A tyrosine on a β-strand of the Clostridium antiterminator LoaP lay at the heart of this site, with a tryptophan and an aspartate nearby, acidic loops to one side and a helix to the other. The binder was a 113-residue nanobody. All the structures and effects described here were computed, with each design judged at its predicted interface, and none was measured.

The target sequence, possibly a single domain of LoaP: MEMDKWYVLHVNTGCEDDVEKVLKRDIPEIEVRVFKREMMERKKNADFSKWQRVLRLLYPGYVFIYGELNTDVYYGIKNTPNVIRILGKNDVGGVPYPVPDYEMERILQFAGNNDTIEISKAVMKNNKIKIISGALCGMERFITKVDKRKGRVKVKFYLYDKPKEIEFCVDLKEP

The starting nanobody: QVQLVESGGGLVQPGRSLRLSCAASGYTRRFRYRAWYRQAPGKQRELVASIYSGGMIIYADSVKGRFTISRDNGKNTVYLQMNSLKPEDTAVYYCNVGNDRYWGQGTQVTVSS

Here is the predicted structure of the unmutated complex.
């Protein structure tokens, strides 16, 4: 099998960016991605509420790789500090297994700019959310919950056929 | 040590077409990912289209249906066919390969009547 595929590395939580840096340096024959989303969050313990733009991991503990998982690449990854394992289809004792193409296509469509899902602009019409512009545009059917007071939505993603709801900020505009 | 050279930009009227090319040379590693980005004045660089060695293609929503990315591995070249051009497509277009490591110098596309 000589086709390039996507795989996921399970890494120690908090080490995702460090693992990405090391793999890009030491195994340049693969593409390495850490996906993030832009959020607006309140700063705690301030005298007053301040909203800050922050980047949060889309999949904490996961680093995505693209390429051929030959013997040299496999052991290079396994010998990389903070990598726990390469995910398989059955997490218990499984052999590394590629991420289905359709799952990756959705992630990549959202995270095109610097592997970061930016805050989308949205409006509420007739108690339904409509995305005007940004990464969530055209993806309204995958929105499972809207919190219009906080400007948050939950979007359903799949990874290895397992669903996960991920929260995103939206910039709610007046019509 | 990869050098990327974009070509094919220019000034065109709305509704017309352009074809961009990006030739790579000095490449010592296998290409797995090739992309076109663009940057309009005062804006951040944004992804336009990307193509992976396995055939997966991603388009920005704003160009879907109008632009087509393709490649010729024998010539180590990637193309962007841009149809139905709009003033909003005006930007410097950049070619990118290798984990965002290698960038071309850019080619200007201007769409105006």
């Amino acid at each position: 099998m000589e086709m390039d595929k996507w795989y996921v590395l399970h890494v120690n939580t908090g080490c995702e960016d460090d693992v990405e840096k090391v793999l890009k340096r030491d195994i340049p024959e693969i593409e390495v991605r850490v996906f993030k989303r832009e959020m607006m969050e309140r700063k705690k313990n301030a005298d007053f509420s301040k909203w800050q733009r922050v980047l949060r991991l889309l999949y904490p503990g996961y680093v995505f790789i693209y390429g051929e998982l030959n013997t040299d690449v496999y052991y290079g990854i396994k010998n990389t500090p903070n990598v726990i394992r390469i995910l398989g289809k059955n997490d218990v004792g499984g052999v590394p297994y590629p991420v289905p193409d359709y799952e990756m296509e959705r992630i990549l469509q959202f995270a095109g700019n610097n592997d970061t899902i930016e805050i989308s602009k949205a409006v509420m019409k007739n108690n339904k959310i409509k995305i005007i512009s940004g990464a969530l545009c055209g993806m309204e059917r995958f929105i499972t919950k809207v919190d219009k007071r906080k400007g948050r939505v939950k979007v359903k993603f799949y990874l290895y056929d397992k669903p996960k709801e991920i929260e995103f900020c939206v910039d709610l505009k007046e019509p | 040590q990869v050098q990327l050279v974009e070509s094919g930009g220019g000034l065109v009227q709305p509704g017309r077409s352009l074809r961009l090319s990006c030739a790579a040379s000095g490449y010592t590693r296998r290409f797995r990912y090739r992309a076109w980005y663009r940057q309009a004045p005062g804006k951040q660089r944004e992804l336009v289209a990307s193509i992976y060695s396995g055939g997966m293609i991603i388009y920005a929503d704003s160009v879907k249906g109008r632009f087509t990315i393709s490649r010729d591995n024998g010539k180590n070249t990637v193309y962007l066919q841009m149809n139905s051009l709009k003033p909003e497509d005006t930007a410097v277009y950049y070619c990118n390969v290798g984990n965002d490591r290698y960038w071309g110098q850019g080619t200007q596309v201007t769409v105006s009547s």

Numbering runs sequentially along each chain and follows no antibody scheme. In the starting model, the nanobody's CDR1 lay against the target's Asp4 and the stretch from Pro28 to Glu31. CDR2 covered the target's Tyr66 and Trp6 and reached the helix around Leu108, while CDR3 met its Lys24 and Glu31. Framework Leu47 rested on the target's Gly112 and made a backbone hydrogen bond to Asn113. Every change was made in the nanobody and compared with the baseline, the best design up to that point.

## Mutant 1: Y52H

Y52H was predicted to bind far worse than the starting design. Tyr52 in CDR2 had packed against the target's Trp6, Tyr66 and Leu108, and with histidine the model could not place the nanobody reliably. A smaller, more polar ring probably covered this hydrophobic patch poorly.

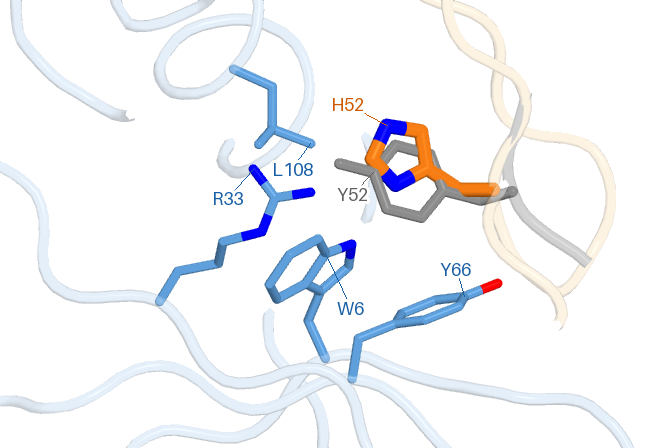
Y52H laid onto the baseline pose beside target Trp6, Tyr66 and Leu108, with the old side chain gray, the new one orange and target residues blue. Here and below, any dashes link polar atoms that lie close in one sampled model; the description keeps to bonds found in a majority of the models.

## Mutant 2: R32Q/G98Y

With R32Q/G98Y, predicted affinity fell steeply. Arg32 in CDR1 had lain against the target's Asp4, Tyr66 and Gly67, forming a salt bridge to Asp4 and a hydrogen bond to the Glu29 backbone. Gly98 in CDR3 had only grazed the target's Glu31. No dependable pose remained, and either the lost charge or the added bulk could have been responsible.

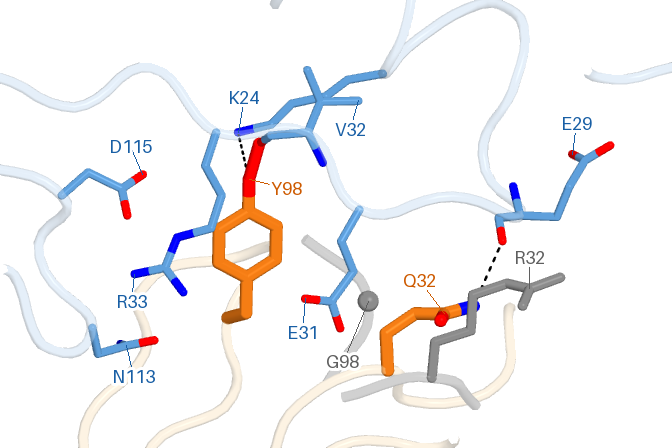
R32Q/G98Y, with target residues including Lys24, Glu29, Glu31 and Arg33.

## Mutant 3: S53A

S53A was a much poorer predicted binder. The hydroxyl of Ser53 in CDR2 had been hydrogen-bonded to the target's Asp4 and Tyr66. Alanine lacks only that hydroxyl, yet the docking became uncertain, which suggests that this small polar link helped hold the loop in place.

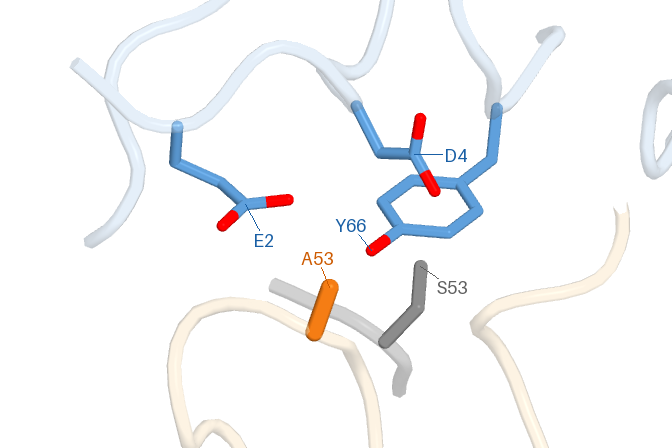
S53A beside target Glu2, Asp4 and Tyr66.

## Mutant 4: Y33D

The predicted effect of Y33D was strongly negative. Tyr33 in CDR1 had rested on the target's Glu31, and the mutant found no convincing binding mode. Aspartate offered less surface for packing and would have brought a negative charge toward the glutamate, a likely source of repulsion.

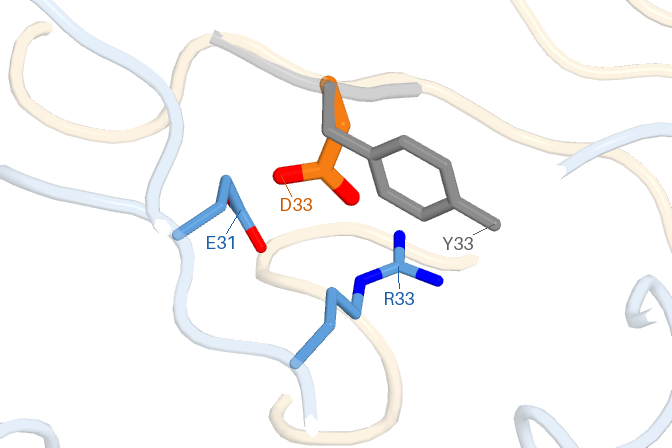
Y33D laid onto the baseline pose, with target Glu31 and Arg33.

## Mutant 5: G54F

By the model, G54F was far less likely to bind. Gly54 in CDR2 had come close enough to the target's Tyr66 for a backbone hydrogen bond, whereas the phenylalanine mutant could not be docked with confidence. The ring may have crowded that approach, or the loop may have needed a backbone conformation that favors glycine.

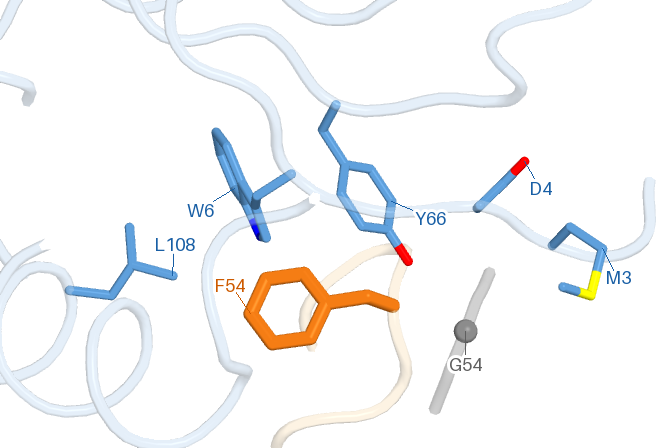
G54F among target Met3, Asp4, Trp6, Tyr66 and Leu108.

## Mutant 6: R30K

R30K was predicted to bind better. Arg30 in CDR1 had formed a salt bridge with the target's Asp4, and lysine formed one too. Either basic side chain suited this acidic corner, and the contacts did not explain the preference for lysine. R30K became the baseline.

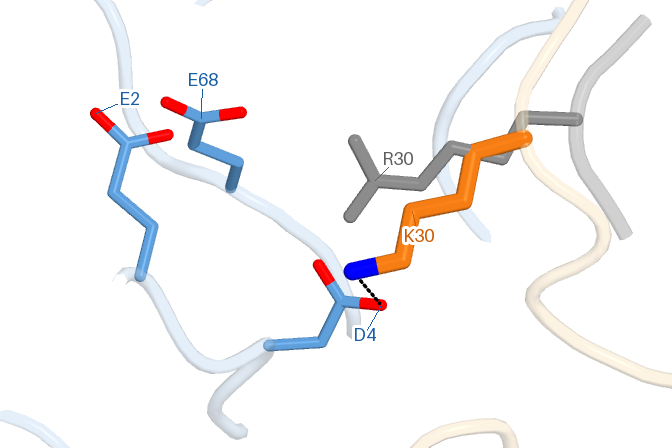
R30K beside target Glu2, Asp4 and Glu68.

## Mutant 7: M56L

Predicted affinity dropped sharply when M56L was added to the R30K baseline. Met56 in CDR2 had packed on Glu105 in the target's helix, and leucine left the complex without a trustworthy pose. Both residues are hydrophobic, but the shorter, branched leucine may have followed the helix surface less well.

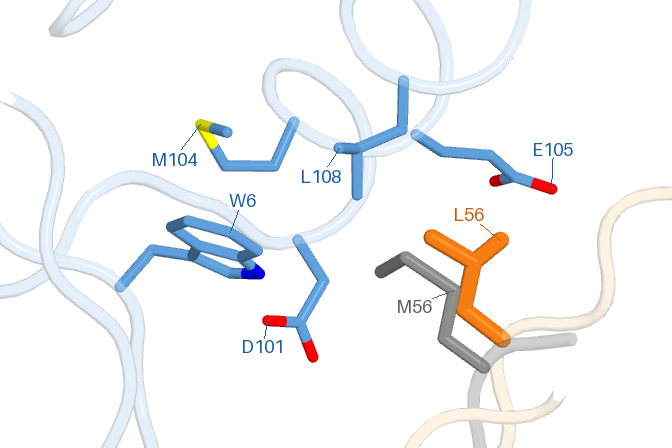
M56L near target Asp101, Met104, Glu105 and Leu108.

## Mutant 8: M56L/N99A

M56L/N99A was a far poorer predicted binder than the baseline. Besides replacing the methionine on the target's Glu105, it truncated Asn99 in CDR3. That residue had packed on the target's Lys24 and Glu31, with hydrogen bonds from its backbone to Glu31 and from its side chain to target Arg33. The pose was again unreliable, but M56L alone had already done that, so the cost of N99A stayed unknown.

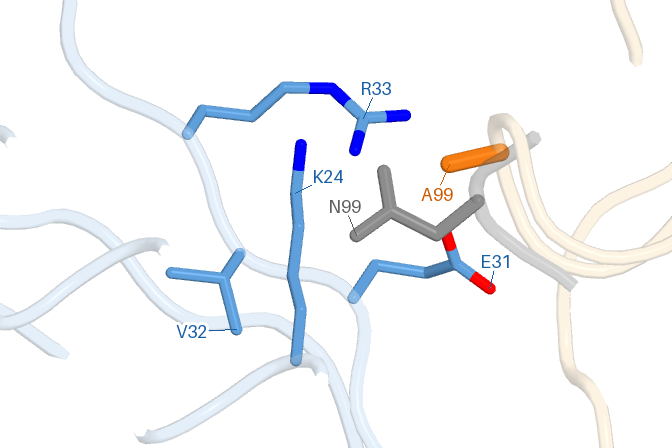
N99A laid onto the baseline pose, with target Lys24, Glu31, Val32 and Arg33.

## Mutant 9: I58P

I58P had a large negative predicted effect. Ile58, at the end of CDR2, had packed against Leu108 and Gln109 on the target's helix, and with proline no credible complex emerged. Proline has less reach and no backbone NH, so it may have both thinned the packing and distorted the nanobody's strand.

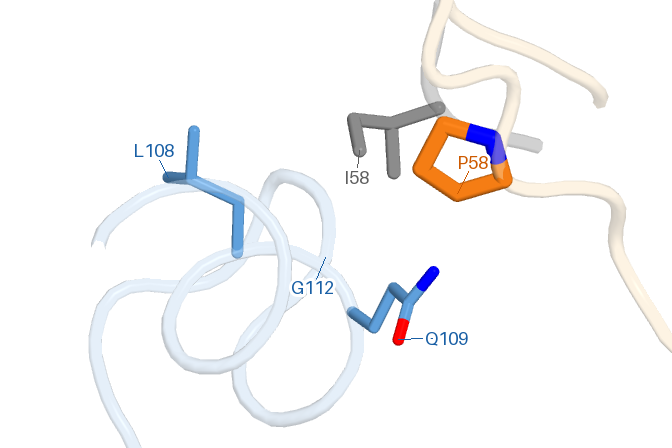
I58P facing target Leu108, Gln109 and Gly112.

## Mutant 10: R32I/S53D

R32I/S53D was predicted to bind much worse. The nanobody's Arg32 and Ser53 had both engaged the target's Asp4 and Tyr66, and their replacements gave no secure docking. Isoleucine could not form the salt bridge, and aspartate would have faced a like charge in Asp4, but the separate costs could not be told apart.

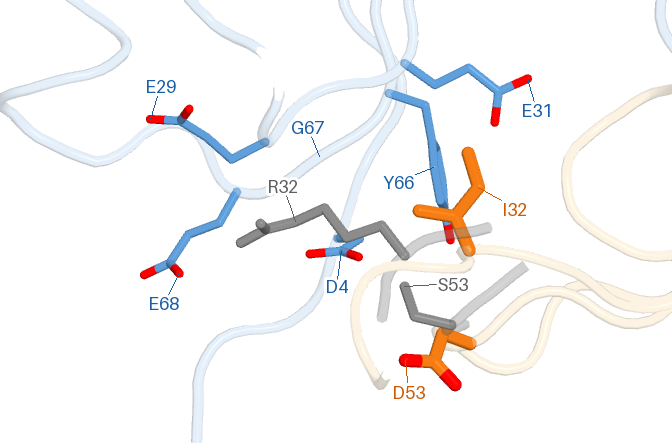
R32I/S53D, with target residues including Asp4, Tyr66, Gly67 and Glu68.

## Mutant 11: S53T

S53T lowered predicted affinity. Threonine kept the serine's hydrogen bonds to the target's Asp4 and Tyr66, but the salt bridge from the nanobody's Lys30 to Asp4 disappeared. The extra methyl group perhaps disturbed the arrangement around that aspartate. Together with S53A, this suggested that the position needed a hydroxyl and had little room to spare.

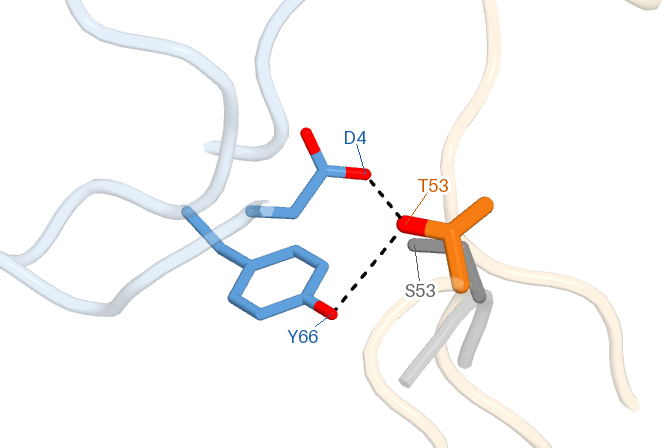
S53T beside target Asp4 and Tyr66.

## Mutant 12: Y33R

Y33R was a better predicted binder. Like the tyrosine, the new arginine packed on the target's Glu31, and it also lay against the target's own Arg33 despite their like charges. No salt bridge appeared, but general attraction to Glu31 and the acidic surface around it would fit both this gain and the loss with aspartate. The baseline became R30K/Y33R.

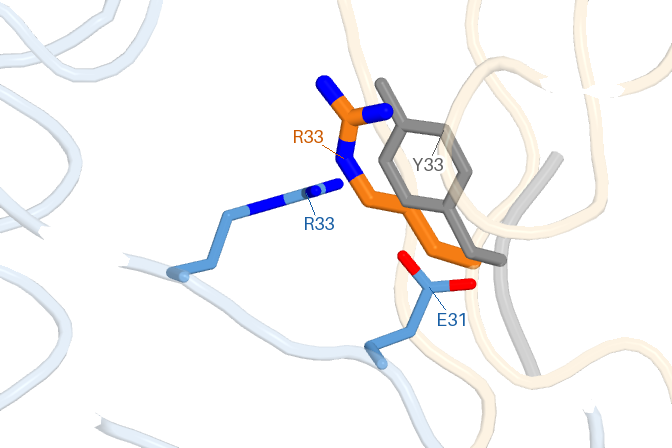
Y33R with target Glu31 and Arg33.

## Mutant 13: R29Y

R29Y left predicted affinity about the same. In CDR1, tyrosine packed on the target's Pro28 and Glu29 as arginine had, so this position seemed to supply surface more than charge. The nanobody's Arg32 gained a salt bridge to the target's Glu68 with no net benefit, and the baseline stood.

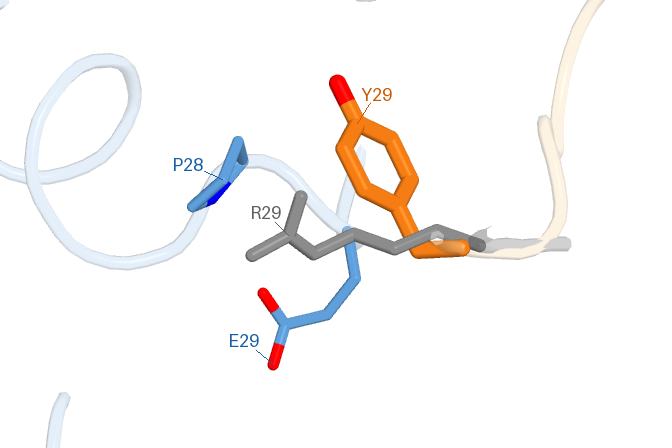
R29Y against target Pro28 and Glu29.

## Mutant 14: R29Y/D100N

For R29Y/D100N, the predicted effect was positive. Tyr29 again lay on the target's Pro28 and Glu29. Asp100 in CDR3 had just brushed the target's Lys24 and Arg33, and asparagine made no lasting contact. The nanobody's Asn99 regained a hydrogen bond to target Arg33, while the nanobody's Arg33 stopped packing on that residue.

Since R29Y alone had been neutral, the gain pointed to D100N, at least alongside Tyr29. It may have acted indirectly, by letting CDR3 settle or by removing a negative charge near a largely acidic site. Both changes were carried forward, making the baseline R29Y/R30K/Y33R/D100N.

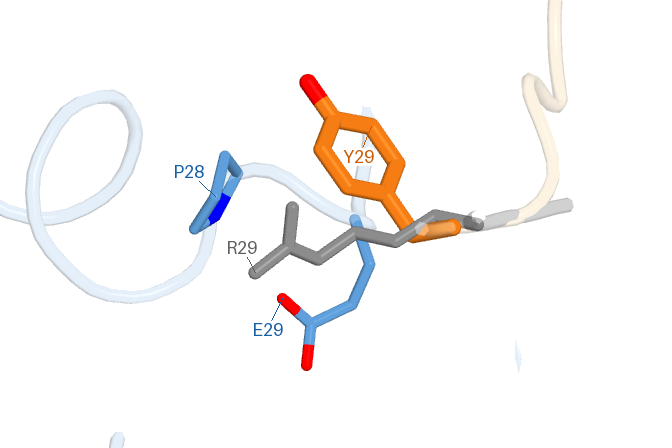
The R29Y change of this mutant, beside target Pro28 and Glu29.

## Mutant 15: G54S

G54S was less likely to bind, by the model. Serine preserved the glycine's backbone hydrogen bond to the target's Tyr66, added a side-chain bond to it and touched the target's Glu2. These extra contacts did not account for the decline. Taken with G54F, the result hinted that any side chain strained this part of CDR2.

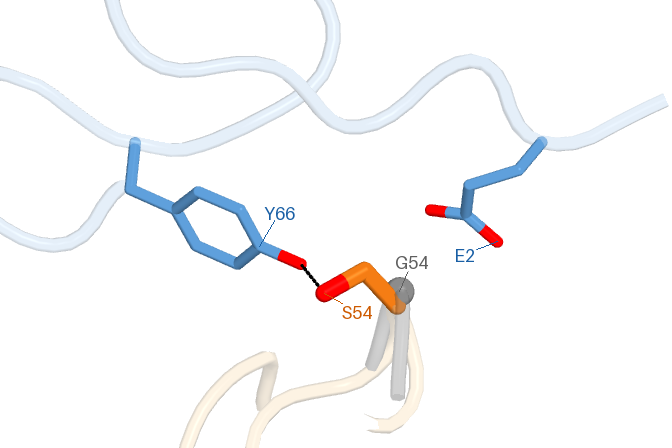
G54S beside target Glu2 and Tyr66.

## Mutant 16: I58V

Predicted affinity fell with I58V. The nanobody's isoleucine had spanned the target's Leu108 and Gln109, whereas valine, a carbon shorter, reached only Leu108. The lost packing on the helix was the likely cause.

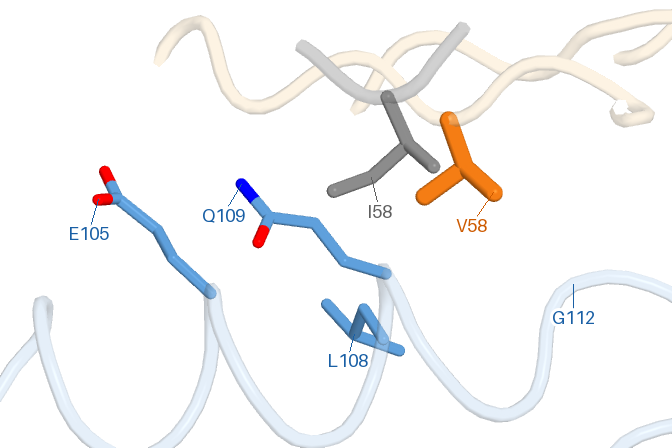
I58V facing target Glu105, Leu108, Gln109 and Gly112.

## Mutant 17: Y52I

Y52I was predicted to bind far worse. Without the nanobody's tyrosine against the target's Trp6, Tyr66 and Leu108, the placement became doubtful, as it had with histidine. Hydrophobicity alone was apparently not enough, and the patch seemed to call for a large aromatic side chain.

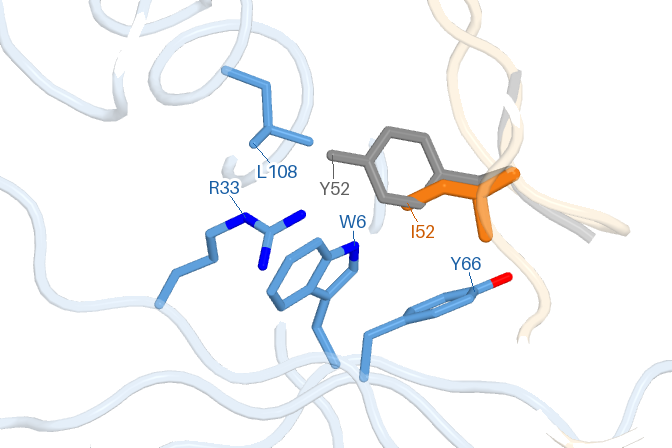
Y52I laid onto the baseline pose, with target Trp6, Arg33, Tyr66 and Leu108.

## Mutant 18: M56L

On the current baseline, M56L was a poorer predicted binder, though by less than before. This time the complex held its pose. The nanobody's methionine had packed on the target's Asp101 and Glu105, while leucine kept only Glu105, supporting the idea that reach mattered here.

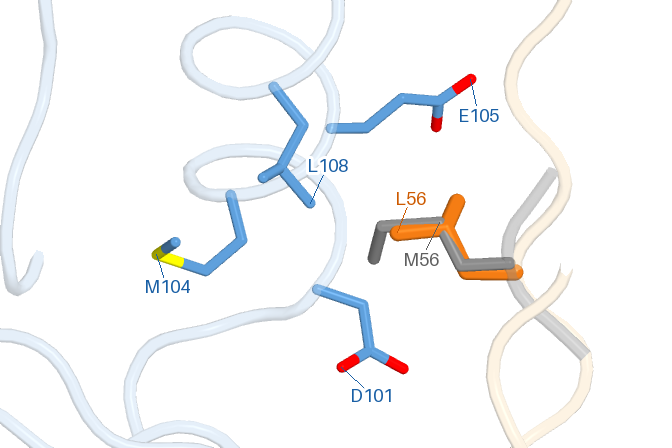
M56L near target Asp101, Met104, Glu105 and Leu108.

## What the target wants

The best design was R29Y/R30K/Y33R/D100N, which had a confidently modelled interface and was predicted to bind far better than the start.

Its sequence: QVQLVESGGGLVQPGRSLRLSCAASGYTYKFRRRAWYRQAPGKQRELVASIYSGGMIIYADSVKGRFTISRDNGKNTVYLQMNSLKPEDTAVYYCNVGNNRYWGQGTQVTVSS

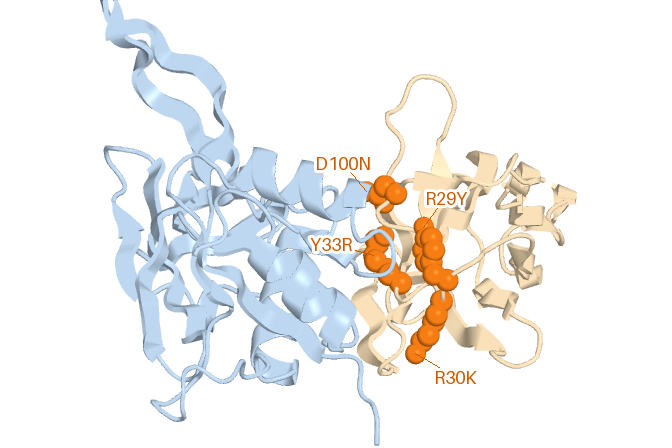
The whole final complex, with the target pale blue, the nanobody pale orange and the side chains that differ from the start as orange spheres.

The predictions favored leaving the CDR2 core intact: a large aromatic Tyr52 on the target's Trp6, Tyr66 and Leu108, a small Ser53 hydroxyl bonded to its Asp4 and Tyr66, and no side chain at Gly54. Along the target's helix they favored hydrophobic residues with enough reach, namely the nanobody's Met56 and Ile58.

In CDR1 they favored positive charge, with Lys30 at the target's Asp4 and Arg33 over its Glu31, while position 29 accepted arginine or tyrosine. In CDR3 they preferred neutral Asn100 to aspartate, tested only with Tyr29. The nanobody's Arg32 and Asn99 were richly connected and looked worth keeping, though neither was changed alone, and the role of Leu47 went untested.

By the model, the things to avoid were an acid facing the target's Glu31, a smaller residue at nanobody position 52, a missing hydroxyl at 53, extra bulk at 53 or 54, and shorter side chains or proline against the helix.